User: A binder for this site has to cover a greasy patch of methionine, phenylalanine and valine side chains, cope with the charged arginine, lysine and glutamate around it, and pair with an exposed strand edge. The target is a bacterial HTH asnC-type domain-containing protein, and the starting binder is a 65-residue minibinder.
Target sequence: MAPSKKPKVELDRFDLAILAILQKDNTTPQRQIGEAVNLSAPAVQRRIKRMEETGVIRANVALIDPVSVNQALTILVEVEVESEQIALLDAAKAAFTAAPEVQQCYYVTGDVDFMLVVIVPTMADYEAFTRRMFFGNANIKRFRTFVTMDPVKVGLSVPI
Starting binder: MITIKREIKKEELEKASSEFLKFFDENNILPFSMTVDIKDKDGNSGSLEAEFGGIKVTLSYKEVN

Predicted structure:
């Protein structure tokens, strides 16, 4: 029935308040969080640990500005495959997952099959990426390139 | 809008894609869009469509089977 096989985690209003703080600044000390949400620091720590263990908090990572590390281009790519056989779709997902240039890959509904967010240093690097990933893959029927001009709002925050 | 259409050989499609990306880069052409219809091994045709600066270029091939 449902494709989801995720753990059932019940979050209360304190859990959500903690998440809102952490999503804005993950370095906020637990005592400071506790003062903001009216919990002791040990209670905050226990809730955070549980949310990490259950996958509510998926990762603790830094967000890096791509331009600052010489990744000057962010490119959106629409991809259409020739065959949607399960084995071929899984192969495409694996290939995009393994590609270091691909920051995000979505298997979507509609007229295309995948939406990619690609980060590369130069257009020459993008050209090489298209040769490897699209021209070098017989199951790629069509791809469409959109180079971003202005990353107006870029982030992974979740409204809480 | 200026439209340019030209027939190419199948083996030229990949190079055409590379040459357009190089052209956009060297001439600082933004914005642009580029669509490549590669066509798989069973297809009889493919194309590249690039749009930039009020110009639309379509390069296409058709194989005879």
């Amino acid at each position: 029935m449902a494709p989801s096989k995720k753990p059932k985690v019940e979050l209360d209003r304190f859990d959500l308040a903690i998440l809102a703080i952490l999503q804005k600044d993950n370095t906020t000390p637990q005592r400071q969080i506790g003062e903001a949400v009216n919990l002791s620091a040990p209670a905050v720590q226990r809730r955070i640990k549980r949310m990490e263990e259950t996958g509510v908090i998926r990762a603790n990572v830094a967000l890096i500005d791509p331009v600052s590390v010489n990744q000057a281009l962010t490119i959106l790519v629409e991809v259409e495959v020739e065959s949607e056989q399960i084995a071929l779709l899984d192969a495409a997902k694996a290939a995009f997952t393994a590609a270091p240039e691909v920051q995000q890959c979505y298997y979507v509904t509609g007229d295309v099959d995948f939406m990619l967010v690609v980060i590369v240093p130069t257009m020459a690097d993008y050209e090489a990426f298209t040769r490897r990933m699209f021209f070098g893959n017989a199951n790629i029927k069509r791809f469409r390139t959109f180079v971003t001009m202005d990353p107006v709002k870029v982030g992974l925050s979740v409204p809480i | 809008m200026i439209t340019i259409k030209r027939e190419i050989k199948k083996e030229e499609l990949e190079k055409a894609s590379s040459e357009f990306l190089k052209f956009f880069d060297e001439n600082n052409i933004l914005p642009f869009s580029m669509t490549v219809d590669i066509k798989d091994k069973d297809g009889n045709s493919g194309s590249l469509e690039a749009e930039f600066g009020g110009i639309k270029v379509t390069l296409s091939y058709k194989e005879v089977n």
What should I keep in mind as we go through the mutations?

Reply: Every structure and outcome here is computed by a prediction model; no assay has measured any binding. The starting binder is the first baseline, and a candidate replaces it only if it is predicted to be better. On the binder, helix 1 and strand 2, with the loops beside them, face the target.

User: Could L13W cost the binder some of its grip on the target?

Reply: Yes, the predicted grip loosens badly, so the baseline stays. L13 is on the binder's helix 1, at the rim of the interface, where it only grazes target F135. With W13 the model no longer places the binder confidently. Perhaps the much larger ring has no room there.

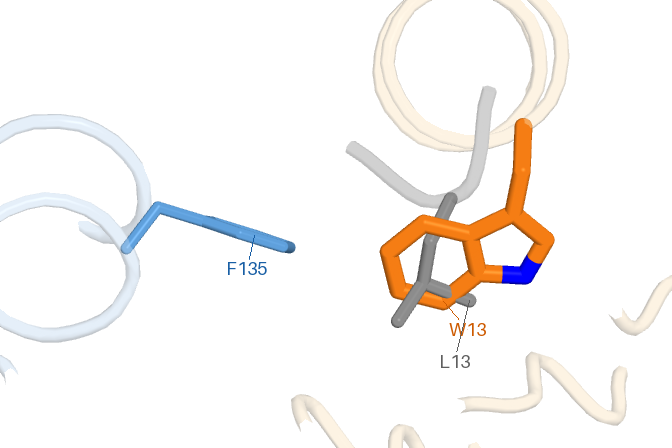
L13W beside target F135, with the old side chain in gray, the new one in orange and the target's residues in blue. Each close-up shows one of several predicted models, with close polar atoms joined by dashes; some don't hold up in repeat predictions, and the text doesn't count them.

User: My supervisor asked me to check this one: is the L13Y/D37K version a better binder than the baseline?

Reply: No, it's predicted to be a much poorer binder, and the baseline stands. D37, on the binder's strand 2, forms a salt bridge with target R142. K37 would instead put a positive charge near R142, which probably repels it. Y13 is also a bulky aromatic, as W13 was, so the pair can't show which mutation does the harm. Again no trustworthy pose emerges.

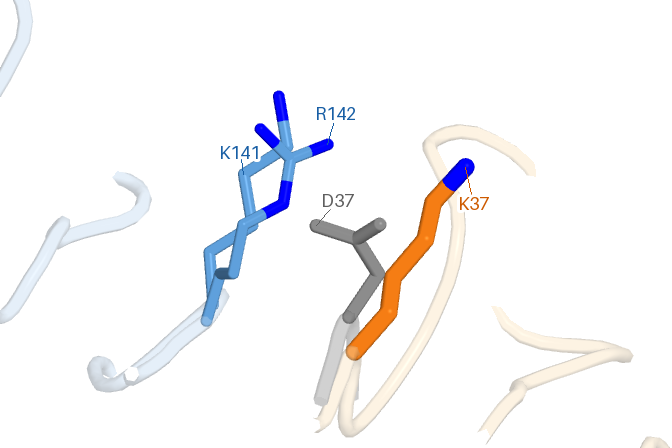
D37K, from the L13Y/D37K candidate, near target K141 and R142.

User: Please excuse the basic question, but what does M34K/D37F do to affinity for the target?

Reply: It reduces it sharply, by prediction, and the baseline is unchanged. M34 is on the binder's strand 2, where its backbone hydrogen-bonds with the backbone of target T145. F37 gives up the negative charge that D37 offers R142, a likely loss. K34 changes at the same time, though, so the blame can't be assigned, and the model finds no reliable arrangement to inspect.

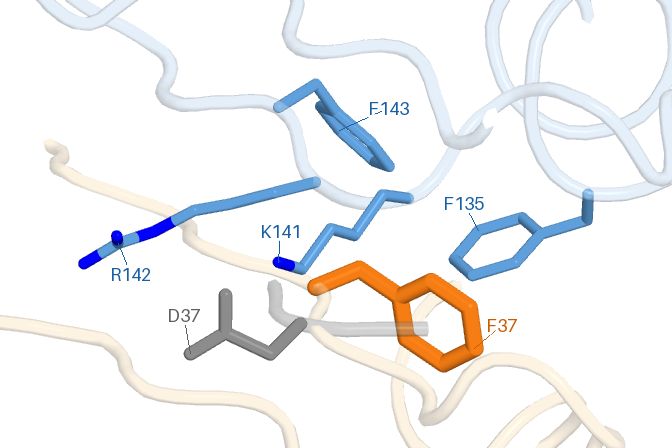
D37F, from the M34K/D37F candidate, near target F135, K141, R142 and F143.

User: If we make P31Y, do we lose affinity?

Reply: Yes, predicted affinity falls a long way, and the baseline stays. P31 is in the loop between the binder's helix 1 and strand 2, resting against target M149. Y31 is bulkier and may not fit, but with no dependable pose the contacts can't confirm that.

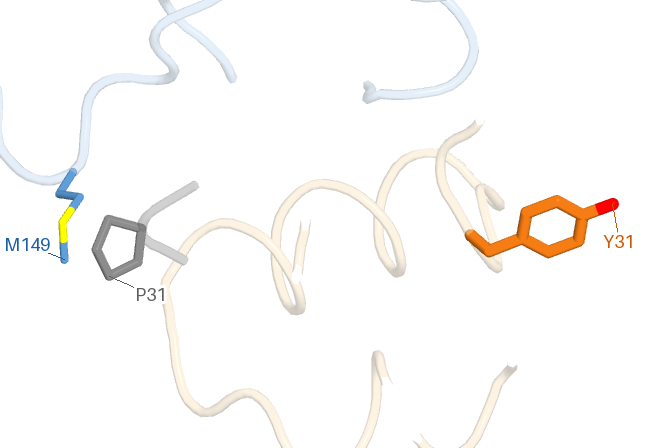
P31Y near target M149, with the variant laid onto the earlier design's pose.

User: Could E14D/I38H weaken the hold on the target?

Reply: Yes, the modelled hold weakens plainly, though less drastically than in the candidates so far. The baseline stays. On helix 1, D14 still touches target F135 but no longer reaches R131, perhaps because its side chain is shorter. In the loop after strand 2, I38 nestles among target F134, F135, I140 and F143. H38 gives up that greasy packing for contact with K141, keeping only the backbone hydrogen bond there. The two mutations aren't separated.

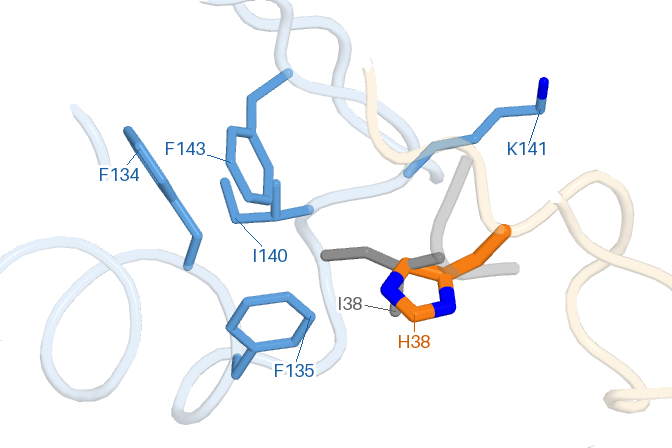
I38H, from the E14D/I38H candidate, near target F134, F135, I140, K141 and F143.

User: Is the D40G version a better binder than the baseline?

Reply: No, they're predicted to be on par, so the baseline is kept. D40 is in the loop after strand 2 and only skims target E82, another acid, so it has little to lose. G40 touches nothing steadily. In this pose D37 also loses its salt bridge with R142, and the contacts don't explain why that carries no penalty.

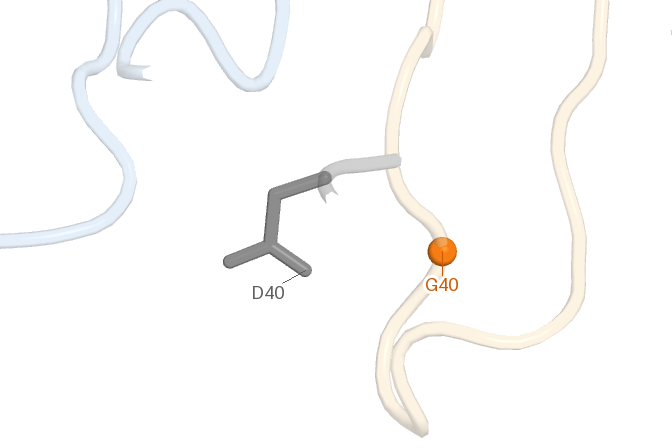
D40G, with the old binder laid onto the new pose; no target residue is close enough to be drawn.

User: And E14M/V36F, what does that do to affinity?

Reply: It lowers it severely, by prediction, and the baseline holds. E14 lies against target R131 and F135. V36, on strand 2, packs between target F135 and F143 and pairs backbone to backbone with F143. M14 drops a charge that suits R131, while F36 is far larger than valine. Either could be the cause, and the model offers no credible pose to decide between them.

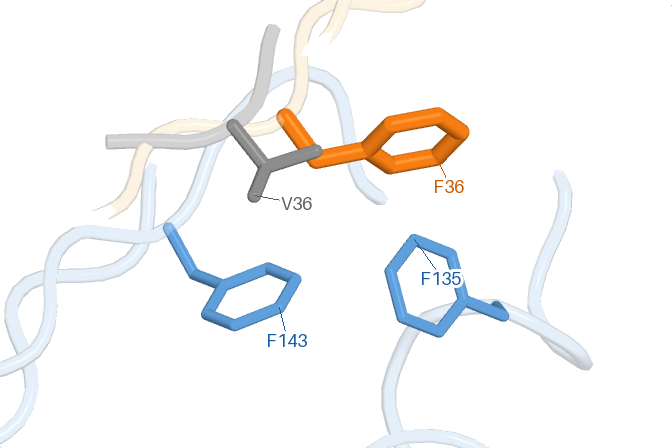
V36F, from the E14M/V36F candidate, near target F135 and F143.

User: If we make D40E, do we lose affinity?

Reply: No, predicted affinity is kept, with no gain to justify a new baseline. The longer E40 moves from the neighbourhood of target E82 to that of K141. Opposite charges should welcome that, but the contact is only glancing, which may be why little changes.

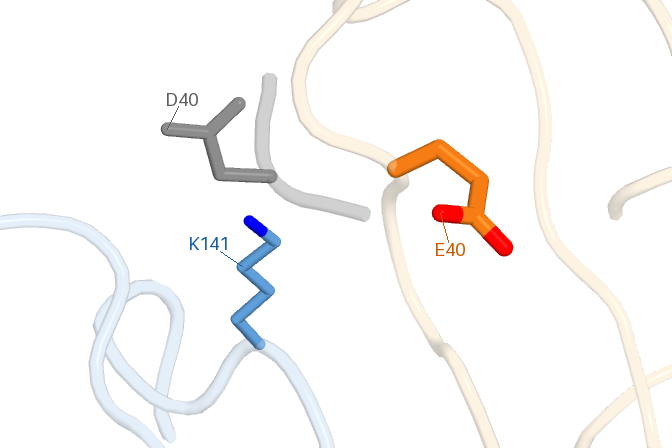
D40E near target K141, with the old binder laid onto the new pose.

User: Could F32M/M34L/I38L cost the binder some of its grip?

Reply: No, the predicted grip stays about as before, and so does the baseline. F32, in the loop before strand 2, packs on target M123, T145 and V147; M32 merely brushes T145 and F146. L34 keeps the backbone pairing with T145. L38 still packs on F135 and I140 but leaves F134 and F143. Meanwhile, D25 on helix 1 gains a hydrogen bond to the backbone of M123, so gains and losses may balance.

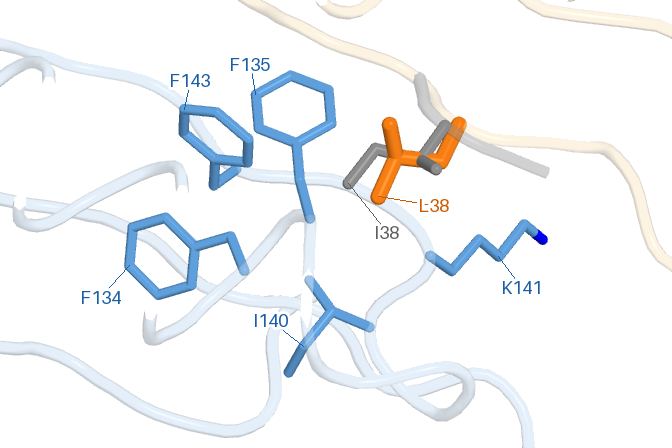
I38L, from the F32M/M34L/I38L candidate, near target F134, F135, I140, K141 and F143.

User: My supervisor is asking about P31E/D37S. Is it a better binder than the baseline?

Reply: Yes, it's predicted to be the better binder, and it becomes the new baseline. E31 still packs on target M149. S37 still packs on R142 but has no charge with which to form the salt bridge, and I38 loses its contact with F134. The listed contacts therefore don't explain the gain, and nothing shows which mutation brings it.

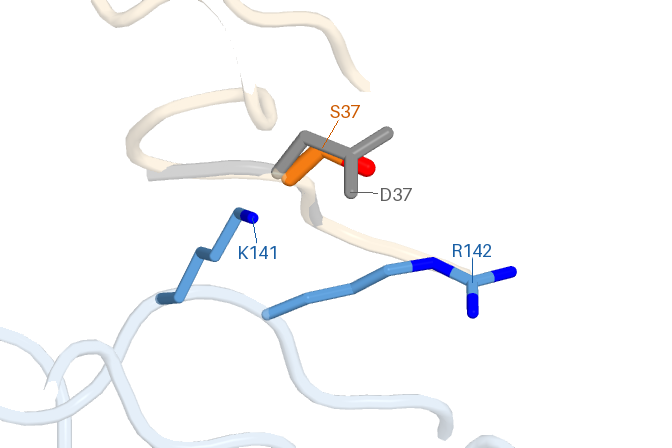
D37S, from the P31E/D37S candidate, near target K141 and R142.

User: With P31E/D37S carried forward, what does adding A50L do to affinity?

Reply: It raises it, by prediction, and A50L joins the baseline. Position 50 is on the binder's strand 3 and touches no target residue before or after. Elsewhere, K22 now packs on target E127, and D25 hydrogen-bonds to the backbone of M123 and A124. The larger greasy side chain may steady the binder's own fold, though that is only an inference.

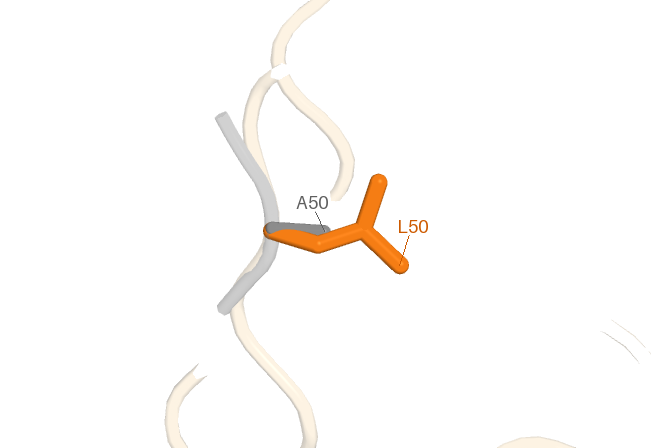
A50L on the binder's strand 3, with no target residue close enough to be drawn.

User: If we make F24H/L30V/M34V on that baseline, do we lose affinity?

Reply: Yes, predicted affinity drops steeply, and the baseline remains. F24, on helix 1, grazes target M123; L30, in the following loop, packs on L73 and V147; M34 contributes its backbone pairing with T145. H24 is more polar and V30 smaller, so greasy contact may suffer. Three mutations arrive together, without a confident pose, so none can be singled out.

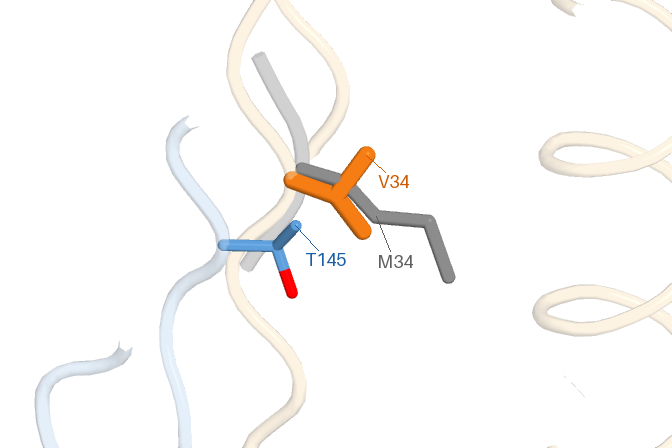
M34V, from the F24H/L30V/M34V candidate, near target T145.

User: Could L21A/I38E loosen the grip?

Reply: Yes, the predicted grip loosens greatly, so the baseline stays. L21, on helix 1, packs on target M123, Y126 and E127, and I38 sits against F135, I140 and F143. A21 is too small to fill the same space, and E38 brings charge to a greasy spot. Both probably hurt, but their shares are unknown, and the model can't settle on a pose.

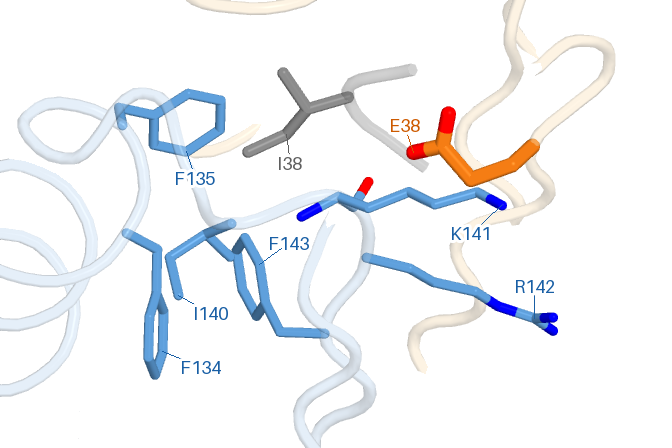
I38E, from the L21A/I38E candidate, near target F134, F135, I140, K141, R142 and F143, laid onto the earlier design's pose.

User: Is the M34H version better than the baseline?

Reply: No, the two are predicted to be level, and the baseline is unchanged. H34 keeps the backbone pairing with target T145, adds another hydrogen bond to it, and packs on T145 and F143. Against that, D25 loses its bond to A124, L30 its contact with L73, and F32 its contact with T145. These changes may cancel out.

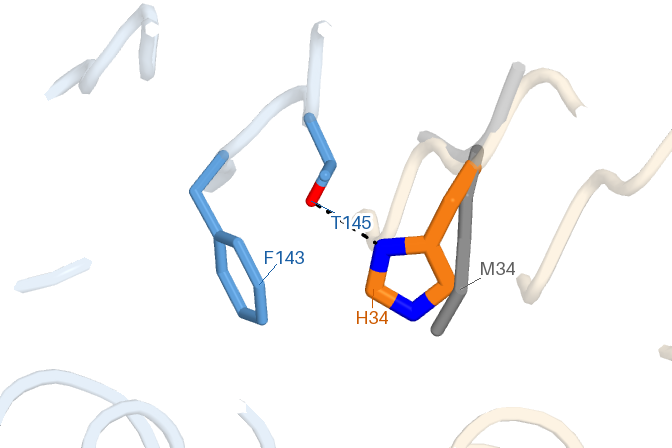
M34H near target F143 and T145.

User: What does E26K/L30I/D40N do to affinity?

Reply: It raises it, by prediction, so all three mutations enter the baseline. K26, on helix 1, touches no target residue, just as E26 didn't. I30 keeps its packing on target V147 but leaves L73. N40 gains a hydrogen bond to R142, and I38 now also packs on K141. The N40 bond is the clearest new contact, but the trio doesn't isolate its effect.

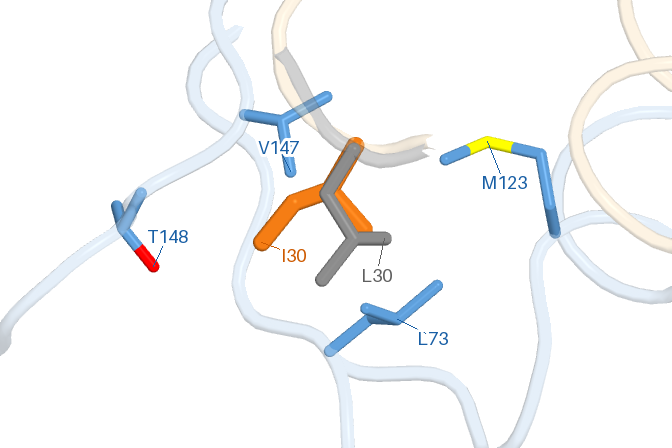
L30I, from the E26K/L30I/D40N candidate, near target L73, M123, V147 and T148.

User: On this newest baseline, if we make S18P/I30V, do we lose affinity?

Reply: Yes, a great deal of it, according to the model, and the baseline stays. S18, within helix 1, hydrogen-bonds to target E127 and packs on it. Proline commonly disrupts helices, so P18 is a reasonable suspect. V30 is slightly smaller than I30 and changes too, so the case isn't proven, and no believable pose is left to examine.

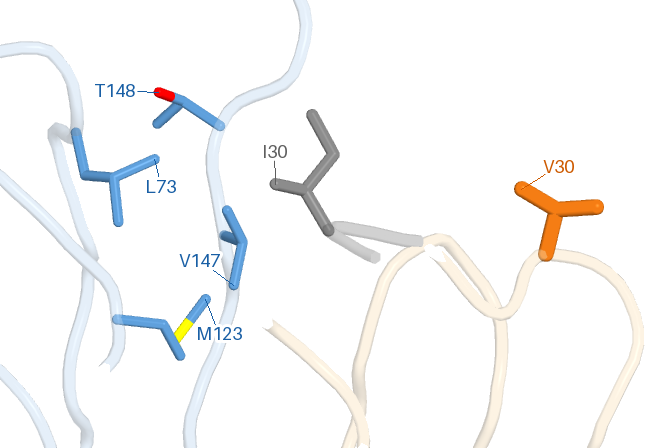
I30V, from the S18P/I30V candidate, near target L73, M123, V147 and T148, laid onto the earlier design's pose.

User: Could L21F/F32Q cost the binder some of its grip?

Reply: Yes, a large part of it, by prediction, and the baseline holds. F21 keeps its packing on target M123, Y126 and E127 and even adds T145. Q32, however, only skims M123, T145 and V147, where F32 packs firmly; its polar side chain probably suits that greasy patch poorly. K22 also loses E127, and D25 loses A124. The pair leaves each mutation's share open.

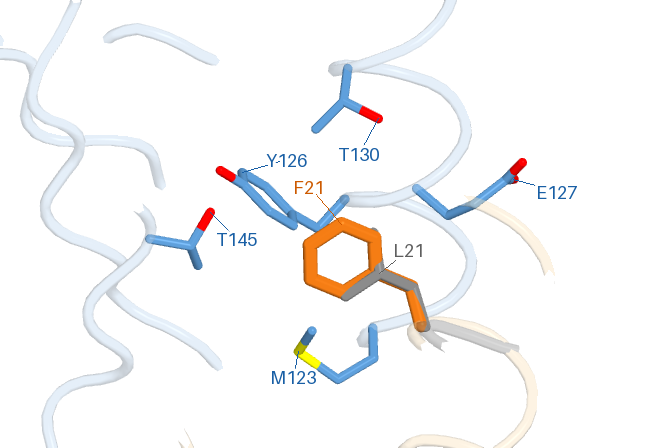
L21F, from the L21F/F32Q candidate, near target M123, Y126, E127, T130 and T145.

User: Is the V36L version a better binder than the baseline?

Reply: No, it's predicted to be far poorer, and the baseline stands. L36 still packs on target F135 and F143 and keeps the backbone pairing with F143. K39 even gains a salt bridge with E82, while S37 loses its hydrogen bond to R142. The contacts don't account for so large a drop; a tight fit around position 36 is one possibility.

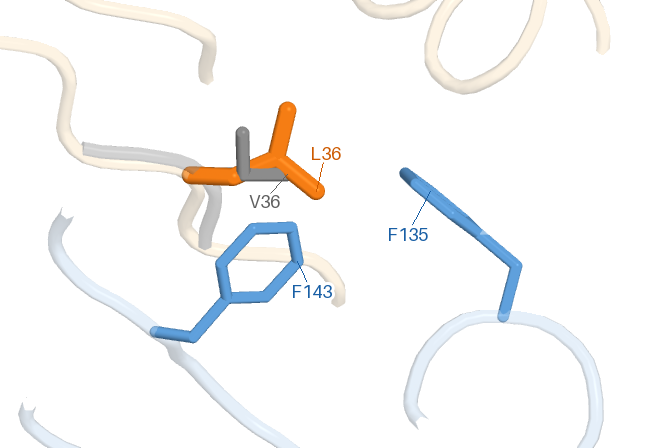
V36L near target F135 and F143.

User: Which design finishes as the overall best?

Reply: The baseline carrying E26K/L30I/P31E/D37S/D40N/A50L, which is predicted to be far better than the starting binder.
Final binder: MITIKREIKKEELEKASSEFLKFFDKNNIIEFSMTVSIKNKDGNSGSLELEFGGIKVTLSYKEVN

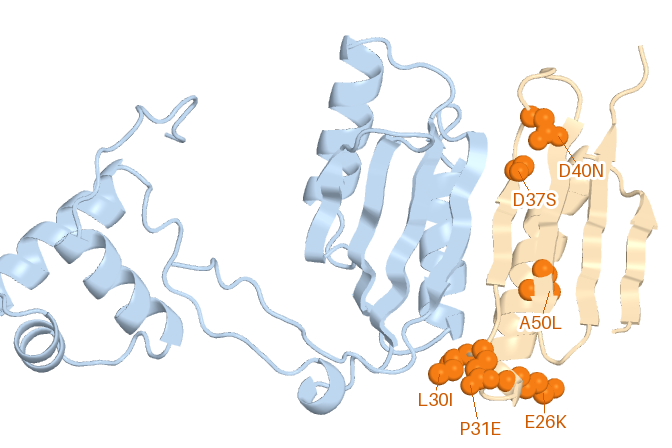
The whole final complex, with the target in pale blue, the binder in pale orange and the side chains that differ from the start as orange spheres.

User: So what does this target want from a binder?

Reply: The predictions favor a greasy core: L21 against target M123 and Y126, F32 against M123 and V147, V36 between F135 and F143, and I38 against F135, I140 and F143. V36 looks strict, since leucine alone is costly there. Position 38 tolerates leucine within a neutral trio, while histidine and glutamate appear only in losing pairs. At 32, methionine is tolerated in that same trio, but glutamine belongs to a losing pair.

Around the core, polar side chains suit the charged rim: E14 near R131, S18 on E127, D25 on the backbone of M123 and A124, and S37 and N40 on R142. Position 34 matters mainly for its backbone pairing with T145, and histidine there is neutral. The predictions also favor A50L, away from the interface, so support from outside the contact surface deserves attention.

What to avoid is bulk at L13 and P31, where tryptophan and tyrosine, respectively, fail on their own. Lysine at 37, proline at 18 and alanine at 21 also look risky, but each was only seen alongside another mutation, so those warnings remain tentative.